# Editing a nanobody against a TetR/AcrR family regulator

The target is a TetR/AcrR family transcriptional regulator from Enterobacterales.

Target sequence: MEVNLVRKTKEEASITKERIIKAAEECFCEHGVYLSSFDMVAKKAKCTRGAIYWHFRDKNELLYHVTQSFRWPLMAELKGLSSGDEHIFNALVSMFRRCINDLSTESQVQHYLKLMIYRCDEAETYKPLQLSLSKFMCDFEKLVKDAMCLSISKGEIDGEDKSVIITNILLYSFYGAVRKFFITGKSQKPLTEFIEILDHILGEFVINNKNYVLDESSD

Starting nanobody, numbered sequentially rather than by an antibody scheme: QVQLVESGGRLVQTGGSLRLSCAASGDTFNIDNMGWFRQAPGKEREFVAAIRLREGTTYYADSVAGRFTISRDNAKNTVALQMNSLKPEDTAIYYCAALKRIGPFGPEDYWGQGTQVTVSS

The predicted pose of the binder on its target:
Amino acid sequence: MEVNLVRKTKEEASITKERIIKAAEECFCEHGVYLSSFDMVAKKAKCTRGAIYWHFRDKNELLYHVTQSFRWPLMAELKGLSSGDEHIFNALVSMFRRCINDLSTESQVQHYLKLMIYRCDEAETYKPLQLSLSKFMCDFEKLVKDAMCLSISKGEIDGEDKSVIITNILLYSFYGAVRKFFITGKSQKPLTEFIEILDHILGEFVINNKNYVLDESSD
Amino acid sequence: QVQLVESGGRLVQTGGSLRLSCAASGDTFNIDNMGWFRQAPGKEREFVAAIRLREGTTYYADSVAGRFTISRDNAKNTVALQMNSLKPEDTAIYYCAALKRIGPFGPEDYWGQGTQVTVSS
């Protein structure tokens, strides 16, 4: 009896915490972190404000836990790349196209990228959140760079010394497009422009790399 | 490894007062919050009151604000809930709880066995 009661009590507390995190995600995405209050989160989670303060010291700690639930498909696809794939550069372009397509419609990806890239105020960031976001960004950028290096090693791109430049063109244009998409009230034009950068600008490096690989005549 | 023992629950008349007490023992280092939750028959468990042990900051559910007061004695690792102006809707099993933070990823909740408070009309 007492053991079952204690077990039920822990389960109920865990469910309430998860409800609060989900409600907070919705509030932060809809209203932004600054304008979201624990009262608003409590109403959406159907709990009291005091229950939120039981689990989280402040809004930054709550935001941290919201970001920890994010599972980004692009990260998973990047981790799945290997030397056995037929064309790494084409796979990269396809992955980013799929990410842009997911972002262009209301989706979980759109919500979390808004929180992770666009709305987070790093100047007032709770230390664990700051470290987590920094690690998230570093991991993502390393995966892209590793894929670019693999592409170069397979002869797809002319650029042993250009991997950092090409990677930065891809990443910074992606970040810029995502940020502009949200600032303009989800205008589709920044996303279309990023696709054009993928196709036209990054294709120039493939053309140069292709000439390097295909032009064995320099013998 | 934290044990919580509640005491003080009993039958009281509407408008009466009651004081609940909770003692924490075991590995009490780094307990961040202690507080009270309650559960009436057929209802979800609800937050009542909490106190942050380091800062002394208190929080109350709206339904008990102004009537209930949570306090602590850090030397004895105890918290108390003074309940005044009791109403029949305050009838519930009252659970003491403690939250122990073990870094940013793993807070642990500890619960007592509960003490019955019954407010008769």
């Amino acid at each position: 009896m007492e053991v079952n009661l204690v077990r039920k009590t822990k389960e109920e507390a865990s469910i309430t915490k998860e409800r609060i995190i989900k409600a907070a995600e919705e509030c932060f995405c809809e209203h932004g972190v600054y304008l979201s209050s624990f009262d608003m989160v409590a109403k959406k989670a159907k709990c009291t404000r005091g229950a939120i303060y039981w689990h989280f010291r402040d809004k930054n700690e709550l935001l941290y836990h919201v970001t920890q639930s994010f599972r980004w498909p692009l990260m998973a696809e990047l981790k799945g790349l290997s030397s056995g794939d037929e064309h790494i550069f084409n796979a990269l372009v396809s992955m980013f196209r799929r990410c842009i397509n997911d972002l262009s419609t209301e989706s979980q990806v759109q919500h979390y990228l808004k929180l992770m890239i666009y709305r987070c105020d790093e100047a007032e960031t709770y230390k664990p959140l700051q470290l987590s976001l920094s690690k998230f960004m570093c991991d993502f950028e390393k995966l892209v760079k590793d894929a670019m290096c693999l592409s170069i090693s397979k002869g797809e791109i002319d650029g042993e010394d250009k991997s950092v430049i090409i990677t930065n063109i891809l990443l910074y244009s992606f970040y810029g497009a995502v940020r502009k998409f949200f600032i303009t009230g989800k205008s589709q034009k920044p996303l279309t422009e990023f696709i054009e950068i993928l196709d036209h600008i990054l294709g120039e490096f493939v053309i140069n790399n292709k000439n390097y690989v295909l032009d064995e005549s320099s013998d | 490894q934290v044990q919580l023992v509640e005491s003080g629950g009993r039958l009281v008349q509407t408008g009466g007062s009651l004081r609940l007490s909770c003692a924490a023992s075991g590995d009490t280092f780094n307990i961040d919050n202690m507080g009270w939750f309650r559960q009436a028959p057929g209802k979800e468990r609800e937050f009542v009151a909490a106190i942050r042990l380091r800062e002394g900051t208190t929080y109350y559910a709206d339904s008990v604000a102004g009537r209930f007061t949570i306090s602590r004695d850090n030397a004895k690792n105890t918290v108390a809930l003074q309940m005044n102006s009791l109403k029949p809707e305050d009838t519930a099993i009252y659970y003491c709880a403690a939250l122990k933070r073990i870094g940013p990823f793993g807070p642990e909740d500890y619960w007592g066995q509960g003490t019955q408070v019954t407010v008769s009309s």

All structures and binding outcomes here are computed predictions, and none has been measured.

## CDR2 and CDR3 along target residues Y53 to E61

Trial 1 makes R52K and Y59V in CDR2 and P107I in CDR3, and this variant is predicted to engage the target less strongly than the starting design. Binder R52 hydrogen-bonds to the backbone of target Y53, F56 and R57, while binder Y59 rests against target Y53 and binder P107 grazes target K17. Lysine keeps the charge but lacks arginine's broad hydrogen-bonding head, which may matter, although the variant cannot be placed reliably. The starting sequence remains the working design.

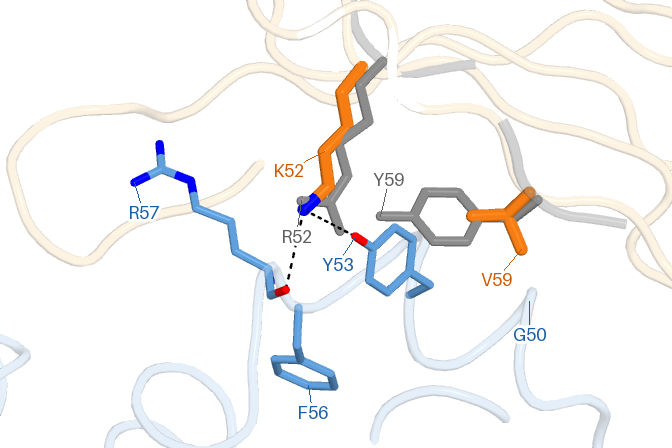
R52K and Y59V, with old side chains in gray, new ones in orange, and target G50, Y53, F56 and R57 in blue. These views use one predicted model apiece and draw its polar contacts as dashes; the text follows the consensus of the predictions, so the two can differ.

In trial 2, the predicted effect of G35T in CDR1 with L99E and R101E in CDR3 is a large reduction in binding. The edits put a charge where L99 lies against target W54, add bulk beside that ring at position 35, and reverse the charge that pairs with target E61. Repulsion and buried charge are plausible costs, but no dependable pose emerges.

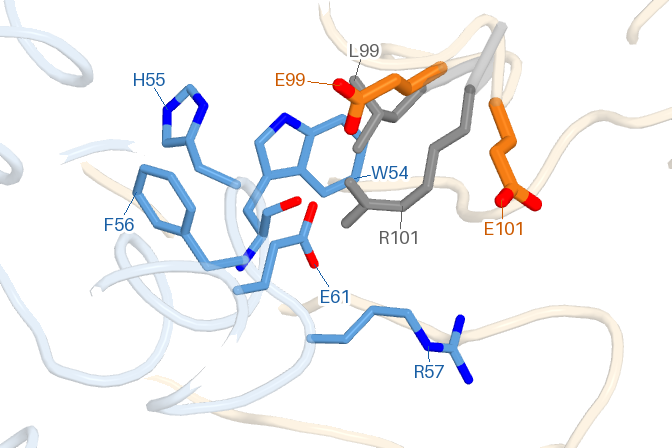
R101E and L99E, overlaid on the earlier pose, near target W54, H55, R57 and E61.

Trial 3 tries Y59R and R101S, which greatly weaken the modelled association relative to the working design. The binder gives up its aromatic ring against target Y53 and, again, its partner for target E61. Where the new side chains settle is uncertain.

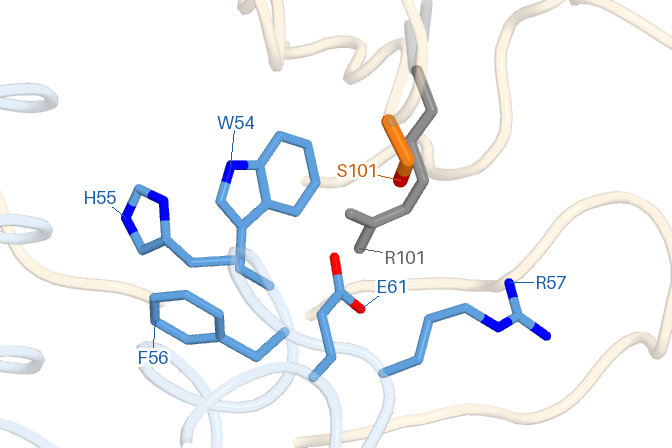
R101S, overlaid on the earlier pose, near target H55, R57 and E61.

Swapped into the working design in trial 4, R52L, P104S and D109G severely impair predicted binding. Leucine cannot supply the side-chain hydrogen bonds of R52. However, binder P104 also meets target P128, and binder D109 skims target W54 and H55, so the loss cannot be assigned to one edit, and the new pose is too uncertain to help.

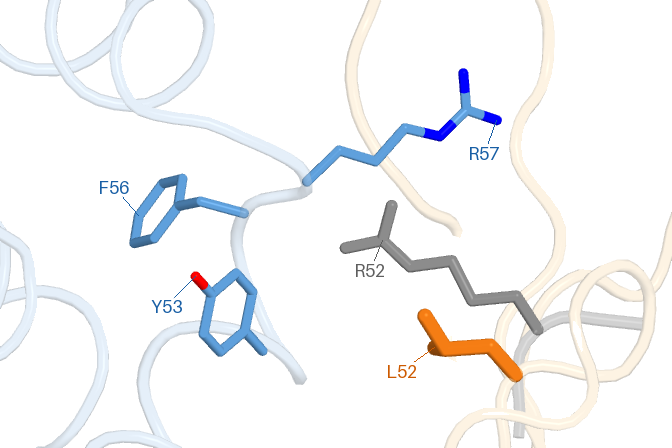
R52L beside target Y53, F56 and R57.

## The CDR3 loop and the arginines near target R57

Trial 5's G106E variant is predicted to engage the target more strongly, and it becomes the working design. Neither residue at this CDR3 position holds a consistent target contact, so direct contacts do not explain the gain. Elsewhere, binder Q39 gains a hydrogen bond to target E12, binder F47 reaches target W54 and binder F105 reaches target E61, while R52 loses its bond to target Y53. Replacing a flexible glycine may favor a better-fitting loop shape.

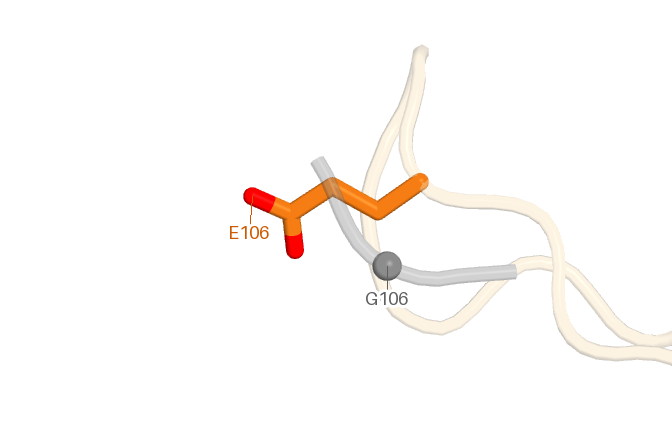
G106E, with no target residue near enough to draw.

In trial 6, the computed effect of R101N alone is a large reduction in binding. Arginine lies along target R57 and forms a salt bridge with target E61, whereas the variant with short, neutral asparagine finds no convincing placement. This isolates position 101 and suggests that it needs reach, positive charge or both.

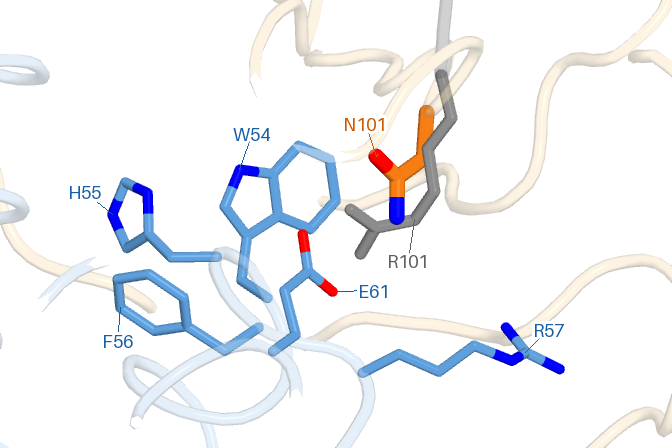
R101N, overlaid on the earlier pose, near target H55, R57 and E61.

Relative to the working design, trial 7's G35E and R52H sharply weaken the predicted association. Histidine may be too short to keep arginine's bond to the backbone of target R57, and glutamate may crowd target W54. Without a trustworthy pose, both remain inferences.

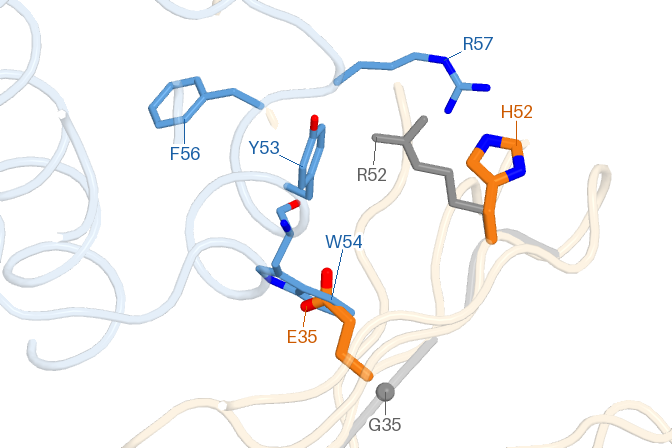
R52H and G35E, overlaid on the earlier pose, near target Y53, W54, F56 and R57.

Trial 8 swaps in D32N and R101A, which severely impair modelled binding and leave the pose unresolved. They remove the charges behind the salt bridges to target R57 and E61, respectively. Since losing R101 is damaging by itself, the cost of the CDR1 edit is unknown.

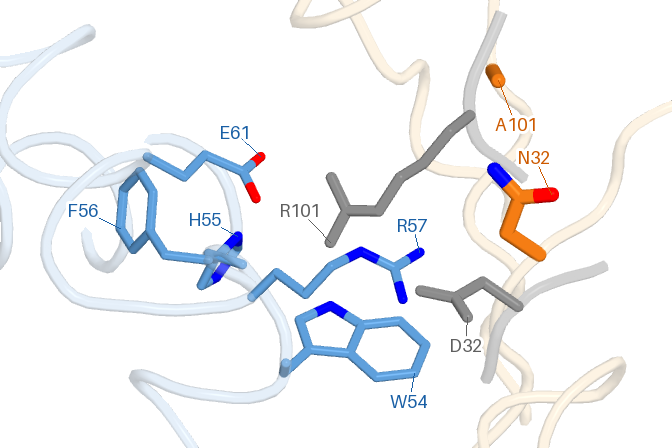
R101A and D32N near target W54, H55, R57 and E61.

## Around target W54

The trial 9 variant, with N33Q, M34R and P107S, is expected to engage the target more strongly, and all three edits are carried forward. In CDR1, Q33 keeps asparagine's packing against target W54 and the hydrogen bond to its backbone. Binder positions 34 and 107 still only brush the target. The gains appear elsewhere: binder R45 and R52 bond to the backbone of target T9 and Y53, respectively, and binder Y59 meets target G50. This suggests a small resettling that no single edit can claim.

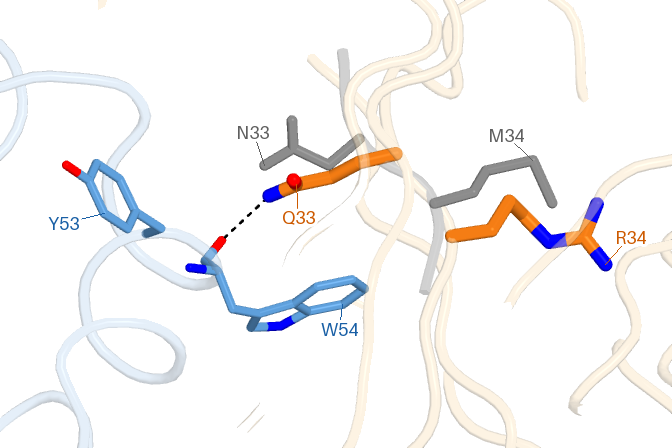
N33Q and M34R beside target Y53 and W54.

In trial 10, the predicted effect of Q33L with L99K is roughly neutral, so the working design stays. Both new side chains still lie against target W54, but the hydrogen bond to its backbone passes from binder position 33 to 99. Binder D109 also gains contact with that tryptophan, while bonds to the backbone of target T9 and Y53 disappear. Gains and losses may cancel.

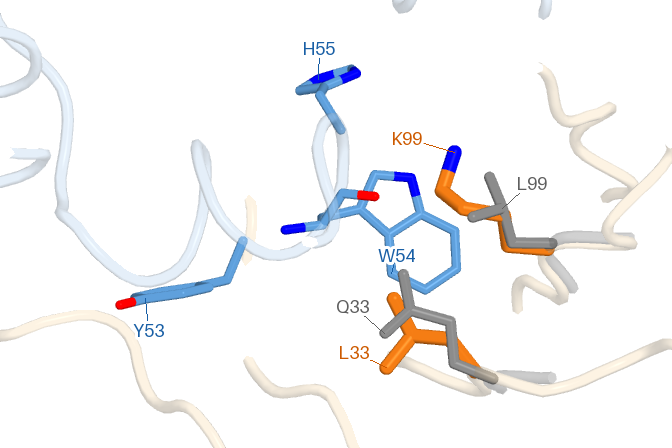
Q33L and L99K beside target Y53, W54 and H55.

Trial 11's G35M and R52I greatly weaken the computed association relative to the working design. Isoleucine's side chain cannot hydrogen-bond to the backbone of target Y53 and R57, and methionine may not fit where glycine sits beside target W54. No reliable placement is available to separate these explanations.

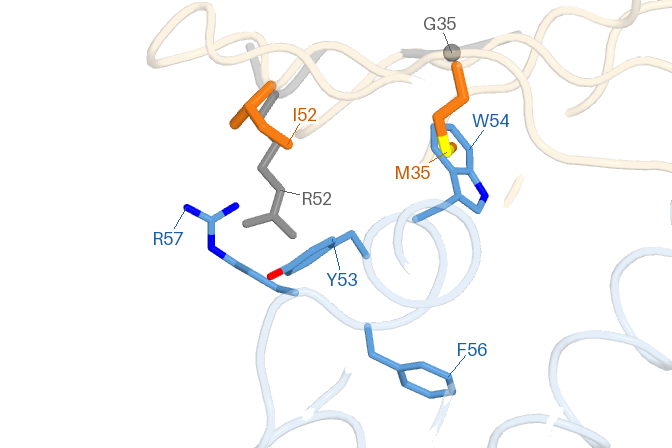
R52I and G35M, overlaid on the earlier pose, near target Y53, W54, F56 and R57.

## CDR3 and the target helix carrying Y64

Swapped in alone in trial 12, F105I impairs predicted binding. The phenylalanine spreads across target N60, E61, Y64 and P128, and its backbone hydrogen-bonds to target H65. Isoleucine loses that bond and instead contacts target Y64, H65 and Q68, while binder R52 loses its bond to target R57. A broad, flat ring seems to suit this surface better than a branched hydrophobic group.

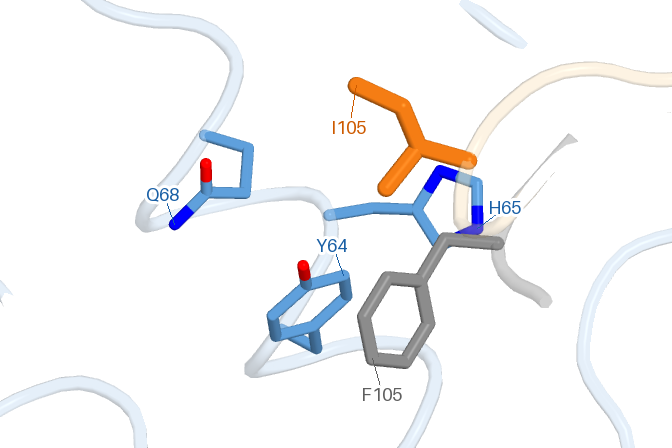
F105I, with the old binder overlaid on the new pose, near target Y64, H65 and Q68.

Trial 13's L99K and F105Y variant is predicted to engage the target more strongly and becomes the working design. Tyrosine preserves phenylalanine's contacts. Lysine's long hydrocarbon stem suits packing against target W54 and H55, and it adds a bond to the W54 backbone, this time with binder Q33 still bonded there. That may outweigh the contacts lost at binder R45 and Y59, though neither edit is tested alone.

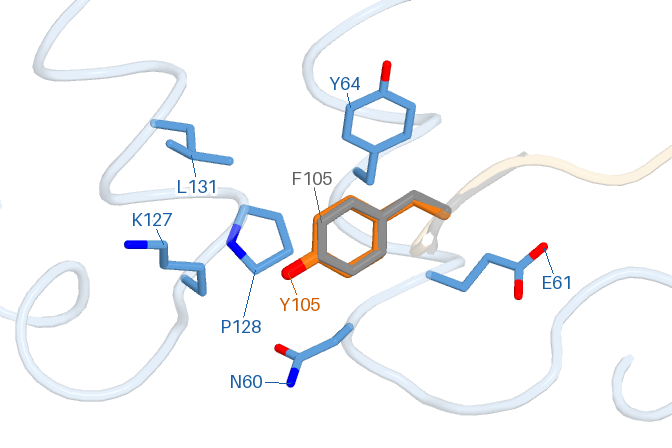
F105Y among target N60, E61, Y64 and P128.

In trial 14, the modelled effect of R52Q, K99L and Y105Q is a large reduction in binding. Q52 holds no lasting contact, and L99 gives up target H55 and the bond to target W54. Q105 keeps its backbone bond to target H65 but lies against only target Y64, which also loses a hydrogen bond from binder E106. The damage is probably shared among these sites.

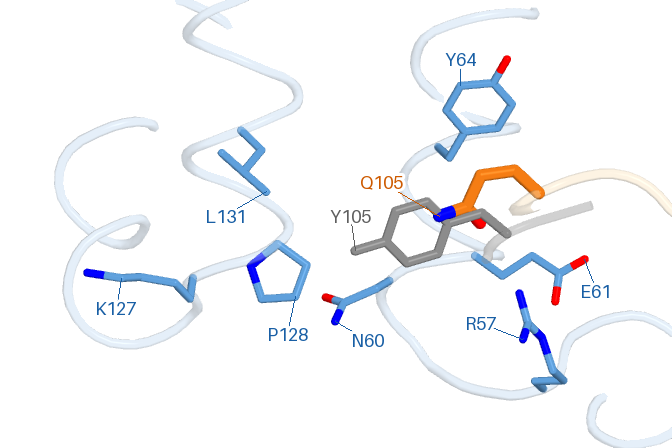
Y105Q near target N60, E61, Y64 and P128.

## The edge of CDR2 and the residues flanking target W54

Relative to the working design, trial 15's T57I leaves the predicted association essentially unchanged and is not kept. Neither side chain at this CDR2 position makes steady contact with the target, which probably explains the tolerance.

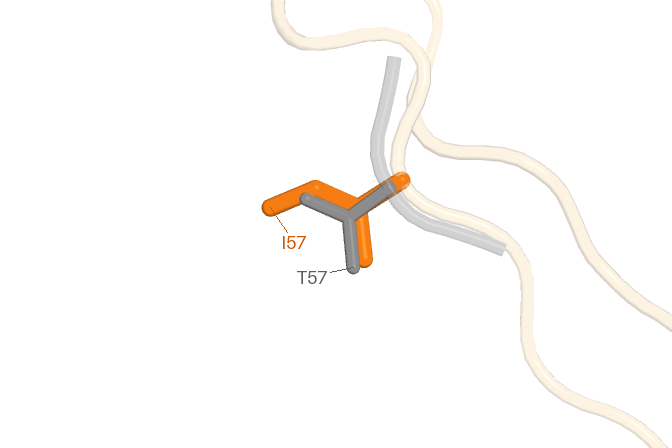
Binder edit T57I, with no target residue near enough to draw.

Trial 16 swaps in Q33A, Y105F and D109Y, which together impair predicted binding. A33 loses the bond to the backbone of target W54, and F105 no longer reaches target N60 or P128. Binder R52 and K99 also lose contacts, and a new hydrogen bond from Y109 to target H55 apparently does not compensate. Phenylalanine covers the wider patch in an earlier design, so the missing hydroxyl need not be responsible.

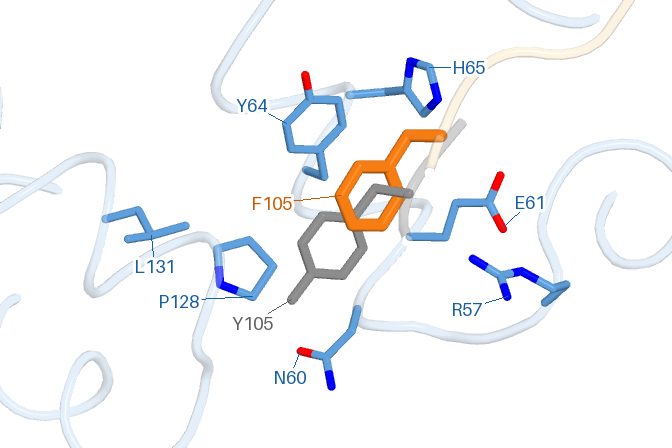
Y105F near target N60, E61, Y64, H65 and P128.

In trial 17, the computed effect of A97V is about neutral, and the edit is not kept. At the base of CDR3, valine sits against target W54 as alanine does, although binder K99 slips off target H55. The extra bulk appears tolerated without adding anything.

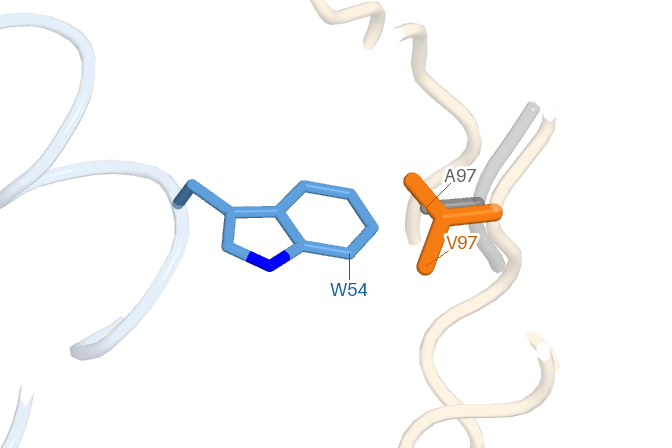
A97V beside target W54.

## The whole interface

The best design comes from trial 13 and carries N33Q, M34R, L99K, F105Y, G106E and P107S. It is predicted to bind far better than the starting nanobody, with moderate confidence in the modelled interface.

Final sequence: QVQLVESGGRLVQTGGSLRLSCAASGDTFNIDQRGWFRQAPGKEREFVAAIRLREGTTYYADSVAGRFTISRDNAKNTVALQMNSLKPEDTAIYYCAAKKRIGPYESEDYWGQGTQVTVSS

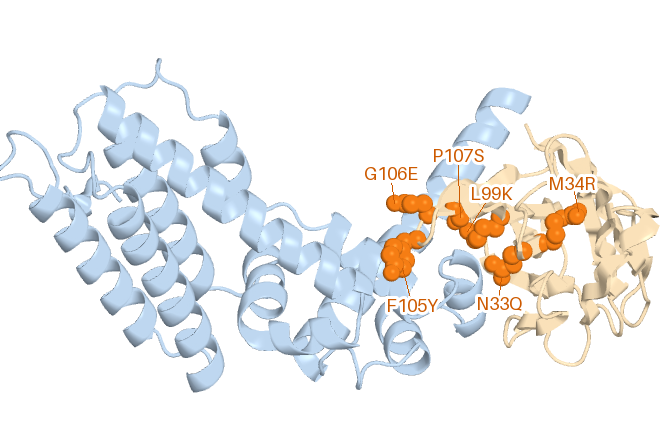
The final complex, with the target pale blue, the binder pale orange and side chains that differ from the start as orange spheres.

The predictions favor a binder that surrounds target W54 and hydrogen-bonds to the nearby backbone. Binder F37, F47, A50, A97 and D109 supply packing, while Q33 and K99 both pack and bond. Framework residues Q39, E44, R45 and W111, untested here, meet the target helix spanning T9 to R19.

Single edits give the clearest preferences: arginine at binder position 101 facing target E61, an aromatic ring at 105 against the target's Y64 patch, and glutamate over glycine at 106. Arginine also appears favored at 52, since every variant replacing it fares worse, though always alongside other edits. The predictions argue against replacing either arginine or removing the ring at 105 and, more tentatively, against enlarging binder G35 or giving up hydrogen bonds to the backbone of target W54.